A binder for this bacterial macro domain-containing protein faced a mixed chemical problem. The site offered a strand edge with polar backbone groups, beside a helix bearing nonpolar side chains and flanked by basic residues. Covering such a surface means displacing water while replacing the hydrogen bonds it supplied.

Target sequence: MGGVSNDNVELVEIAICTDPWETVEVDAFVCPTNSEGRLSEYPGSKIRKLAGIDVETPVAQHAPIAVGAAVVTPAGNMRAKHLVHVPNTEAPGGKVQVEDVLRATAAALVACQVKGFGSVAIPLMGAFENGIPAEEAARAIHGEIRAFRATQPLRVLLLAKDMDELEVFEMAIETAT

Starting minibinder, 73 residues: MKRTVYIAYRGKNGNPKVVEADEEDIDDDFLKEILEELFEDDPEEREEFIEEYGPTLEALREQFIWVIDDDEQ

Here is the predicted structure of the unmutated complex.
Amino acid sequence: MGGVSNDNVELVEIAICTDPWETVEVDAFVCPTNSEGRLSEYPGSKIRKLAGIDVETPVAQHAPIAVGAAVVTPAGNMRAKHLVHVPNTEAPGGKVQVEDVLRATAAALVACQVKGFGSVAIPLMGAFENGIPAEEAARAIHGEIRAFRATQPLRVLLLAKDMDELEVFEMAIETAT
Amino acid sequence: MKRTVYIAYRGKNGNPKVVEADEEDIDDDFLKEILEELFEDDPEEREEFIEEYGPTLEALREQFIWVIDDDEQ
């Protein structure tokens, strides 16, 4: 399986980030949401607290927002330059499926490509309210990043808020391929 | 306010193609044009996509990635 893979692995760099979210300086901070564009559930609710309540107002104007859509907005009080809002469920209060996490991740990455962003922070998403197991969510996020055919350099920071999230992201990376 | 939308689909064999549009211009005729443009390099993949996910434009569009740029100045 040697080093002849040219599938843009050299363009995408993945790292796990344990810094406080308010200190993270990236072009895009991925913001999991629901189909109504509301940041009422973790991790979106943490982002809303840090960025300010007003960041969700423009997103709600696009509701209903389907999985596979991404809305790019200003980042309010966060150090990130933009928020990339991605629904994790087709309906409010709906059950998360692994396919939803894959598509939300893909939408965020495409948003980075079309906006010319060089860096993106992605929290563990899809593993909380009505979520899938954290290990499955981490594998889905990481797997989609690895499958992405980037056309420009992109640094991806996988946000781990604690040691449990760090472990699931580390395992996802270690067991890939 | 007028919003830019990007529509993308990553095919099996290549980098994703992206179509840029104004949100207000998207209708069924535009979606038919998007299908042509997104798969212009691989018409066989287009037919497989339609067979797998169709037959309606509504069902097909749900397979696309949609980026709404609400941060334009």

All structures and binding outcomes here came from prediction, and none was measured. Each mutant carried changes to the best binder so far, called the parent.

In the starting model, the binder's third strand and following loop paired with the backbone of target G68, A70 and V72. Binder I65 and V67 lay against the target helix around V110.

## Mutant 1

Y6V with D71M ranked worse than the parent. On the binder's first strand, valine still met target V114, although binder V18 lost its contact there. In the terminal loop, methionine packed against the target but lacked the aspartate's hydrogen bonds to target H82 and the V72 backbone, a plausible cost.

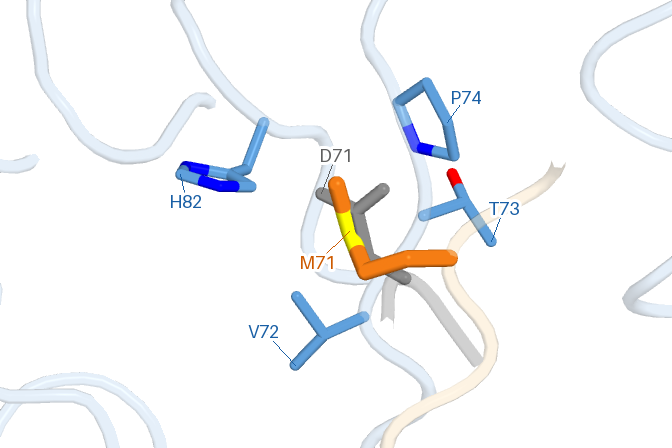
D71M beside target V72, T73, P74 and H82, with the old side chain gray, the new one orange and target residues blue. Dashes in these pictures mark polar contacts in a single prediction; the description keeps to bonds found in a majority of the models.

## Mutant 2

With Y6I and N15W, the modelled interface deteriorated. Isoleucine retained contact with target V114, and the second-strand tryptophan, despite its size, reached only the same target R149. Binder R10 lost its hydrogen bond to the backbone of target A147, which may have contributed.

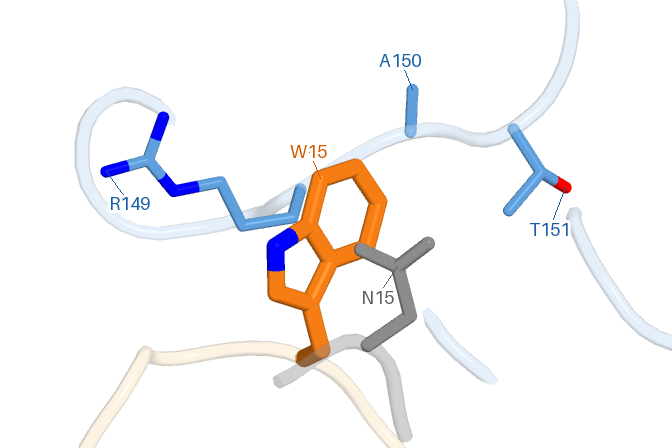
N15W near target R149, A150 and T151.

## Mutant 3

The combination of V18L, I65L and D71S was predicted to bind more weakly. Binder L18 left target V114, while L65 exchanged target V110 for G68. Serine preserved backbone pairing but gave up the bond to target H82 and packing along V72 to P74, again suggesting a role for the aspartate side chain.

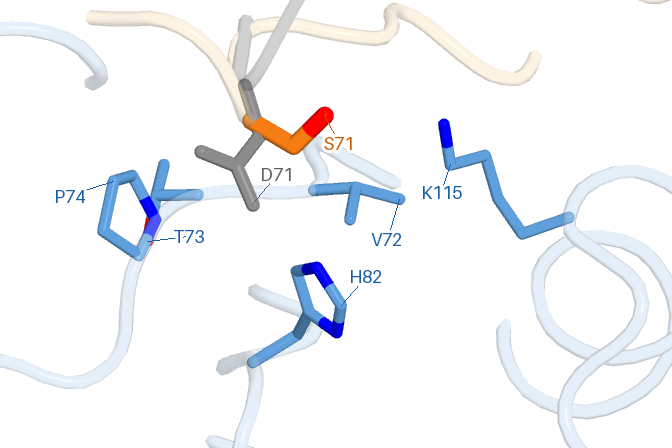
D71S beside target V72, T73, P74 and H82.

## Mutant 4

I65P and D70T had a strongly negative predicted effect. Proline lost target A106, and neighbouring binder F64 lost its backbone bond to target R103, perhaps because proline's ring distorted the start of the strand. Threonine traded a hydrogen bond to target H62 for contact with P58 and another bond to the V72 backbone.

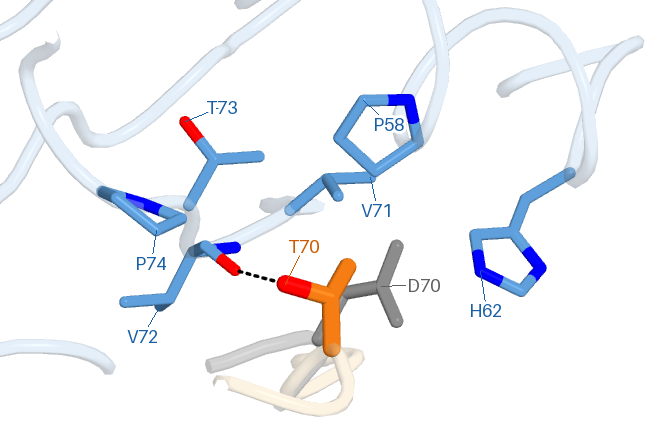
D70T near target P58, H62 and V72.

## Mutant 5

N15S, V18I and I65L left the ranking essentially unchanged, so the parent stayed. Serine largely withdrew from target R149, but binder G14 paired with that residue's backbone. I18 spread across target V110, Q113 and V114, while L65 shifted from target V110 to G68. Gains and losses may have cancelled.

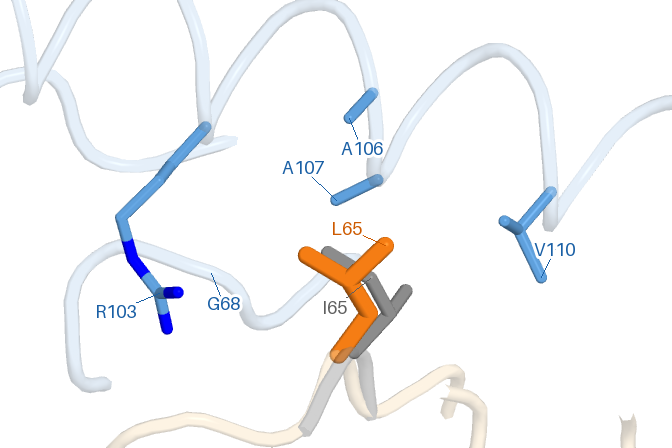
I65L among target G68, A106, A107 and V110.

## Mutant 6

R3H with R10L ranked better and became the parent. The loop histidine still rested against target H62, without arginine's hydrogen bond. On the first strand, leucine replaced contacts with target A147 by packing against A106, V110 and F148. This nonpolar patch plausibly suited leucine, although neither change was tested alone.

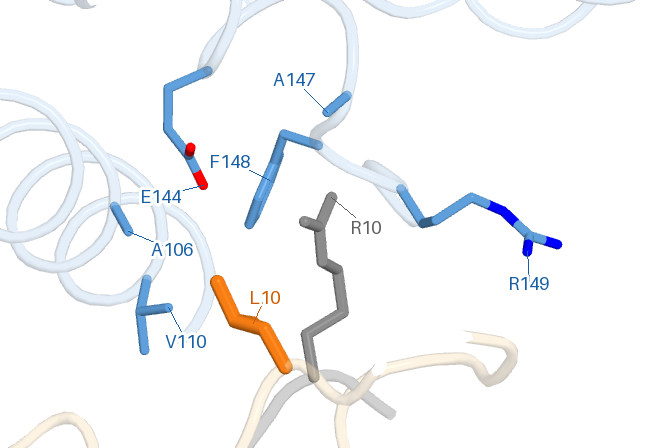
R10L near target A106, V110, A147 and F148.

## Mutant 7

The predicted effect of I65L and D70A was roughly neutral, and neither was kept. Binder positions 65 and 10 both lost target V110. Alanine could not hydrogen-bond to target H62 as aspartate had, but its backbone still paired with target V72.

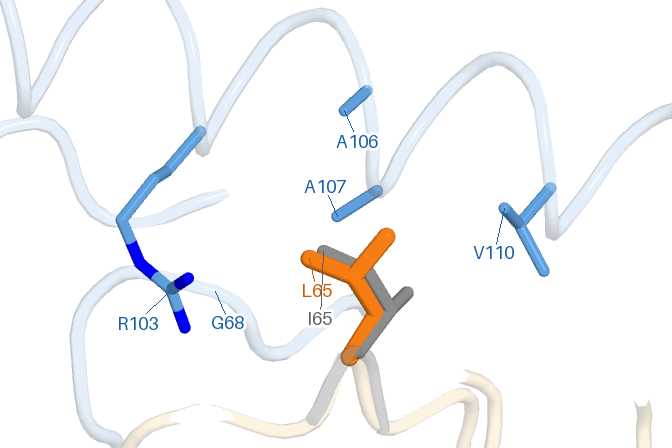
I65L beside target G68, A106, A107 and V110.

## Mutant 8

With N15T, F39Y and W66Y, the modelled interface improved, and all three were carried forward. Neither T15 nor Y39, in the binder's first helix, made steady target contact. Y66 kept the strand pairing but lost tryptophan's packing against target A69.

These local contacts did not explain the gain. It may have been indirect, since binder R61 acquired hydrogen bonds to the backbone of target H62 and P64, and binder G14 bonded to target R149.

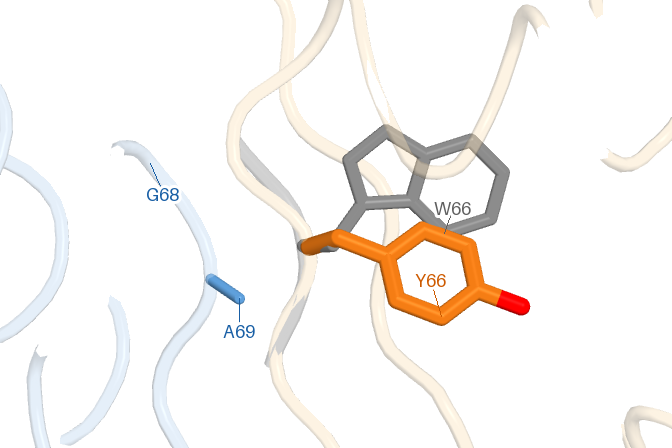
W66Y beside target G68 and A69.

## Mutant 9

H3S, Q63E, D69V and D71L were expected to make a much weaker binder. Serine scarcely reached target H62, E63 lost a backbone bond to target R103, and valine removed the salt bridge to target K115. The binder shifted, with V69 now pairing with target A70 and V72, and L71 facing target P58 and H62 instead of H82. The aspartates may have helped set the strand's alignment.

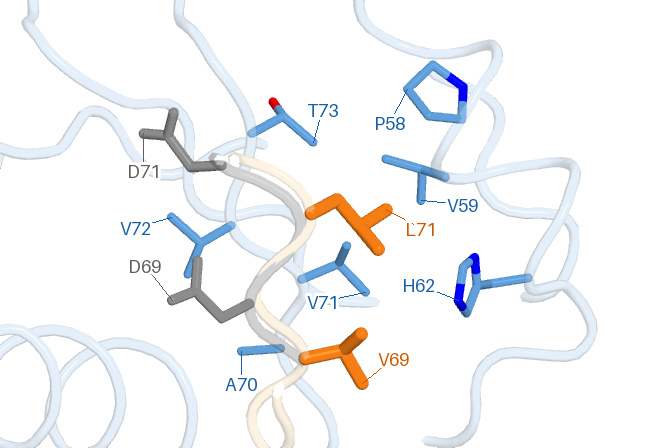
D71L and D69V near target P58, H62, A70, V71 and V72.

## Mutant 10

Y6Q, I68V and D70S ranked far worse. Glutamine only grazed target V114, where tyrosine had packed, and serine lost the bond to target H62. V68 kept isoleucine's partners, target H62 and V71, with a smaller side chain. Reduced nonpolar burial was a possible cause, alongside hydrogen bonds lost by binder G14, R61 and Q63.

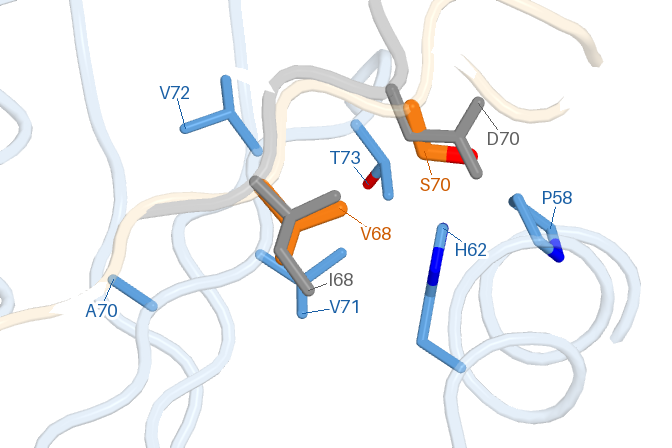
I68V and D70S beside target H62, A70, V71 and V72.

## Mutant 11

Under H3R, L10R, R61K and Y66W, the modelled interface deteriorated sharply. R3 still met target H62 and W66 regained target A69, but R10 lost leucine's contact with target V110. In the binder's third helix, lysine failed to reproduce the bonds to the backbone of target H62 and P64, perhaps because it lacks arginine's broad array of donors.

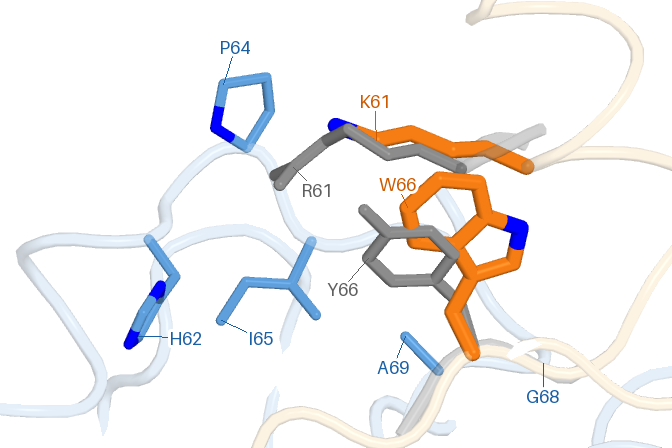
Y66W and R61K near target H62, P64, G68 and A69.

## Mutant 12

The mutant carrying Y6D, T15E and I68W was predicted to bind far more weakly. Aspartate put a charge against nonpolar target V114, probably at a cost in lost hydration, and glutamate only brushed target R149. Tryptophan kept the pairing and added target A69, but its bulk may have disturbed target H62, which lost contacts with binder H3 and R61.

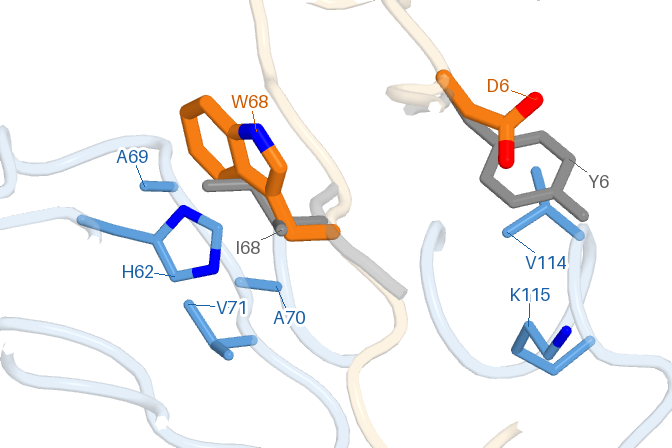
I68W and Y6D with target H62, A69, V71 and V114.

## Mutant 13

V18I, D22K and I65L ranked about level with the parent and were not retained. Isoleucine firmed up a marginal contact with target V114, while position 22 remained off the interface. L65 exchanged target R103 and V110 for A106, so this surface appeared to tolerate either aliphatic shape.

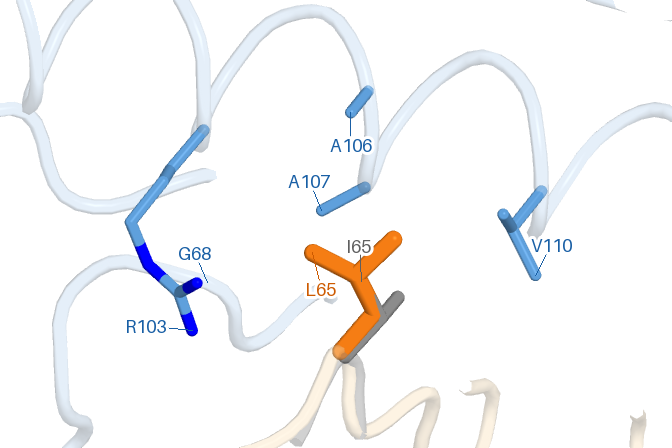
I65L among target G68, R103, A106, A107 and V110.

## Mutant 14

For N13D with D70A, the predicted effect was negative. Binder loop position 13 had no steady target contact before or after, and alanine again removed the bond to target H62. Because D70A had been tolerated in mutant 7, on a different parent, that loss was an incomplete explanation.

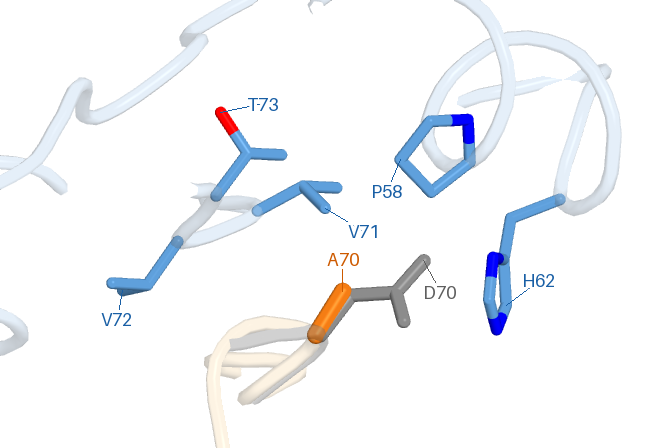
D70A near target P58, H62 and V72.

## Mutant 15

H3N and I65N ranked far below the parent. N3 retained little of histidine's contact with target H62. N65 hydrogen-bonded to the backbone of target G68 but lost packing against A107, while binder V67 moved from target V110 to V114. A polar amide seemed a poor substitute for isoleucine against this largely nonpolar surface.

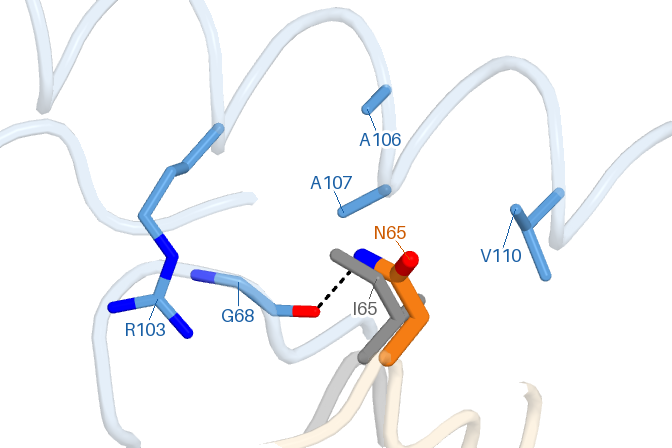
I65N beside target G68, R103, A107 and V110.

## Mutant 16

A8R, L10R and D70T gave a much weaker predicted binder. R8 packed against target V110, which alanine had hardly reached, but R10 left that residue and sat near target R149, where like charges probably repelled. Threonine again lost the bond to target H62, and binder R61 lost its bonds to the target backbone.

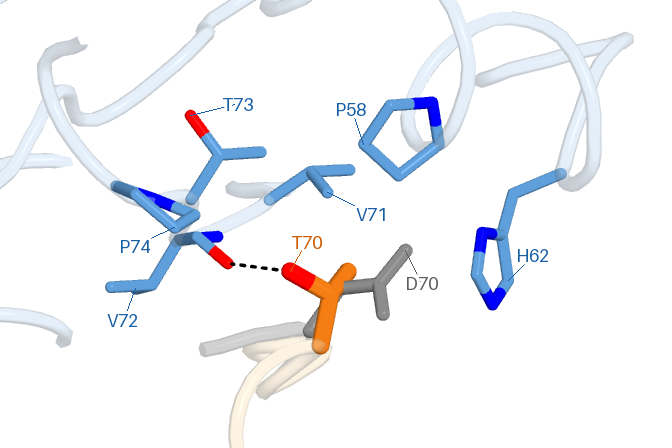
D70T beside target P58, H62 and V72.

## Mutant 17

I65E, Y66S and D71Y had a large negative predicted effect. The binder could not be placed reliably, so its new contacts were unknown. Judging from the parent, glutamate would have brought charge against target A107 and V110, and tyrosine would have replaced the aspartate bonded to target H82.

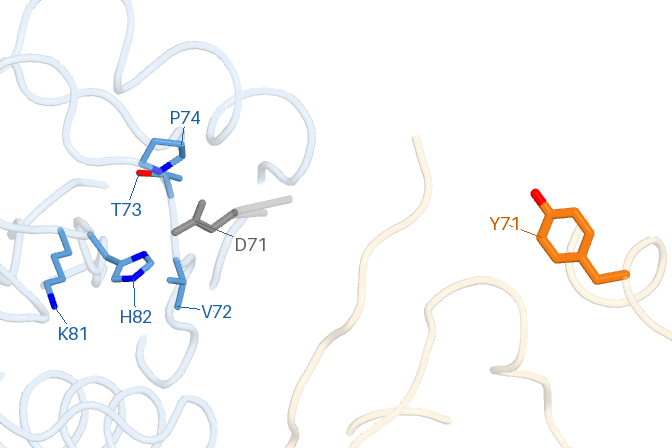
D71Y, laid onto the parent's pose, near target V72, T73, P74 and H82.

## Mutant 18

With N13D, L31A, Q63H and F64M, the design was predicted to bind more tightly, and all four changes were kept. Position 31, in the first helix, stayed off the interface, while H63 and M64 gave up backbone bonds to target R103. However, the backbones of binder D13 and G14 bonded to target R149, binder T15 packed against it, and binder P16 met target F148. This closer fit may have outweighed the losses, but no single change could be credited.

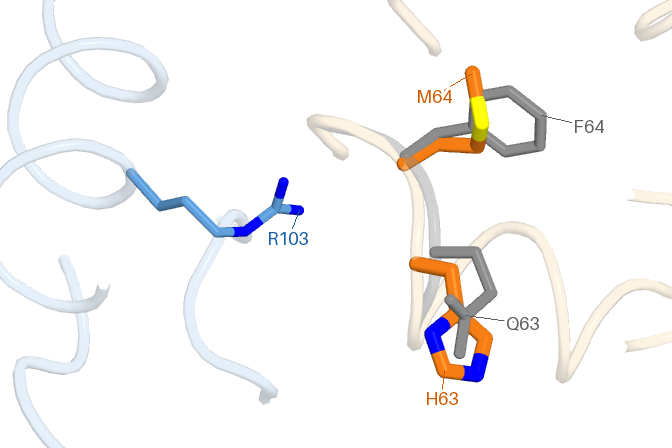
F64M and Q63H beside target R103.

## The final design

Mutant 18 was the best overall and ranked far better than the start. It carried R3H, R10L, N13D, N15T, L31A, F39Y, Q63H, F64M and W66Y.

Final sequence: MKHTVYIAYLGKDGTPKVVEADEEDIDDDFAKEILEELYEDDPEEREEFIEEYGPTLEALREHMIYVIDDDEQ

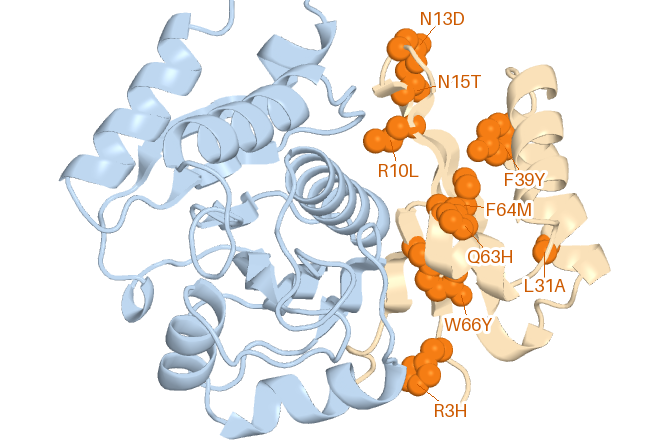
The final complex, with the target pale blue, the binder pale orange and side chains that differ from the start as orange spheres.

The predictions favored a binder whose backbone at positions 66, 68, 70 and 71 paired with target G68, A70 and V72. Around that pairing they favored nonpolar packing: binder isoleucine or leucine at 65 and valine at 67 against the target helix, I68 against target H62 and V71, and Y6 over target V114. Binder L10 accompanied an improvement, although it had no steady contact in the final model.

The favored polar contacts joined binder D69 to target K115, D71 to target H82, R61 to the target backbone and, less decisively, D70 to target H62. The binder backbone at 13 and 14 engaged target R149.

Since changes always came in groups, the warnings remained inferences. The predictions disfavored proline or polar residues at binder position 65, replacing Y6, I68, D69 or D71, and arginine at 10, near the target's own positive charge.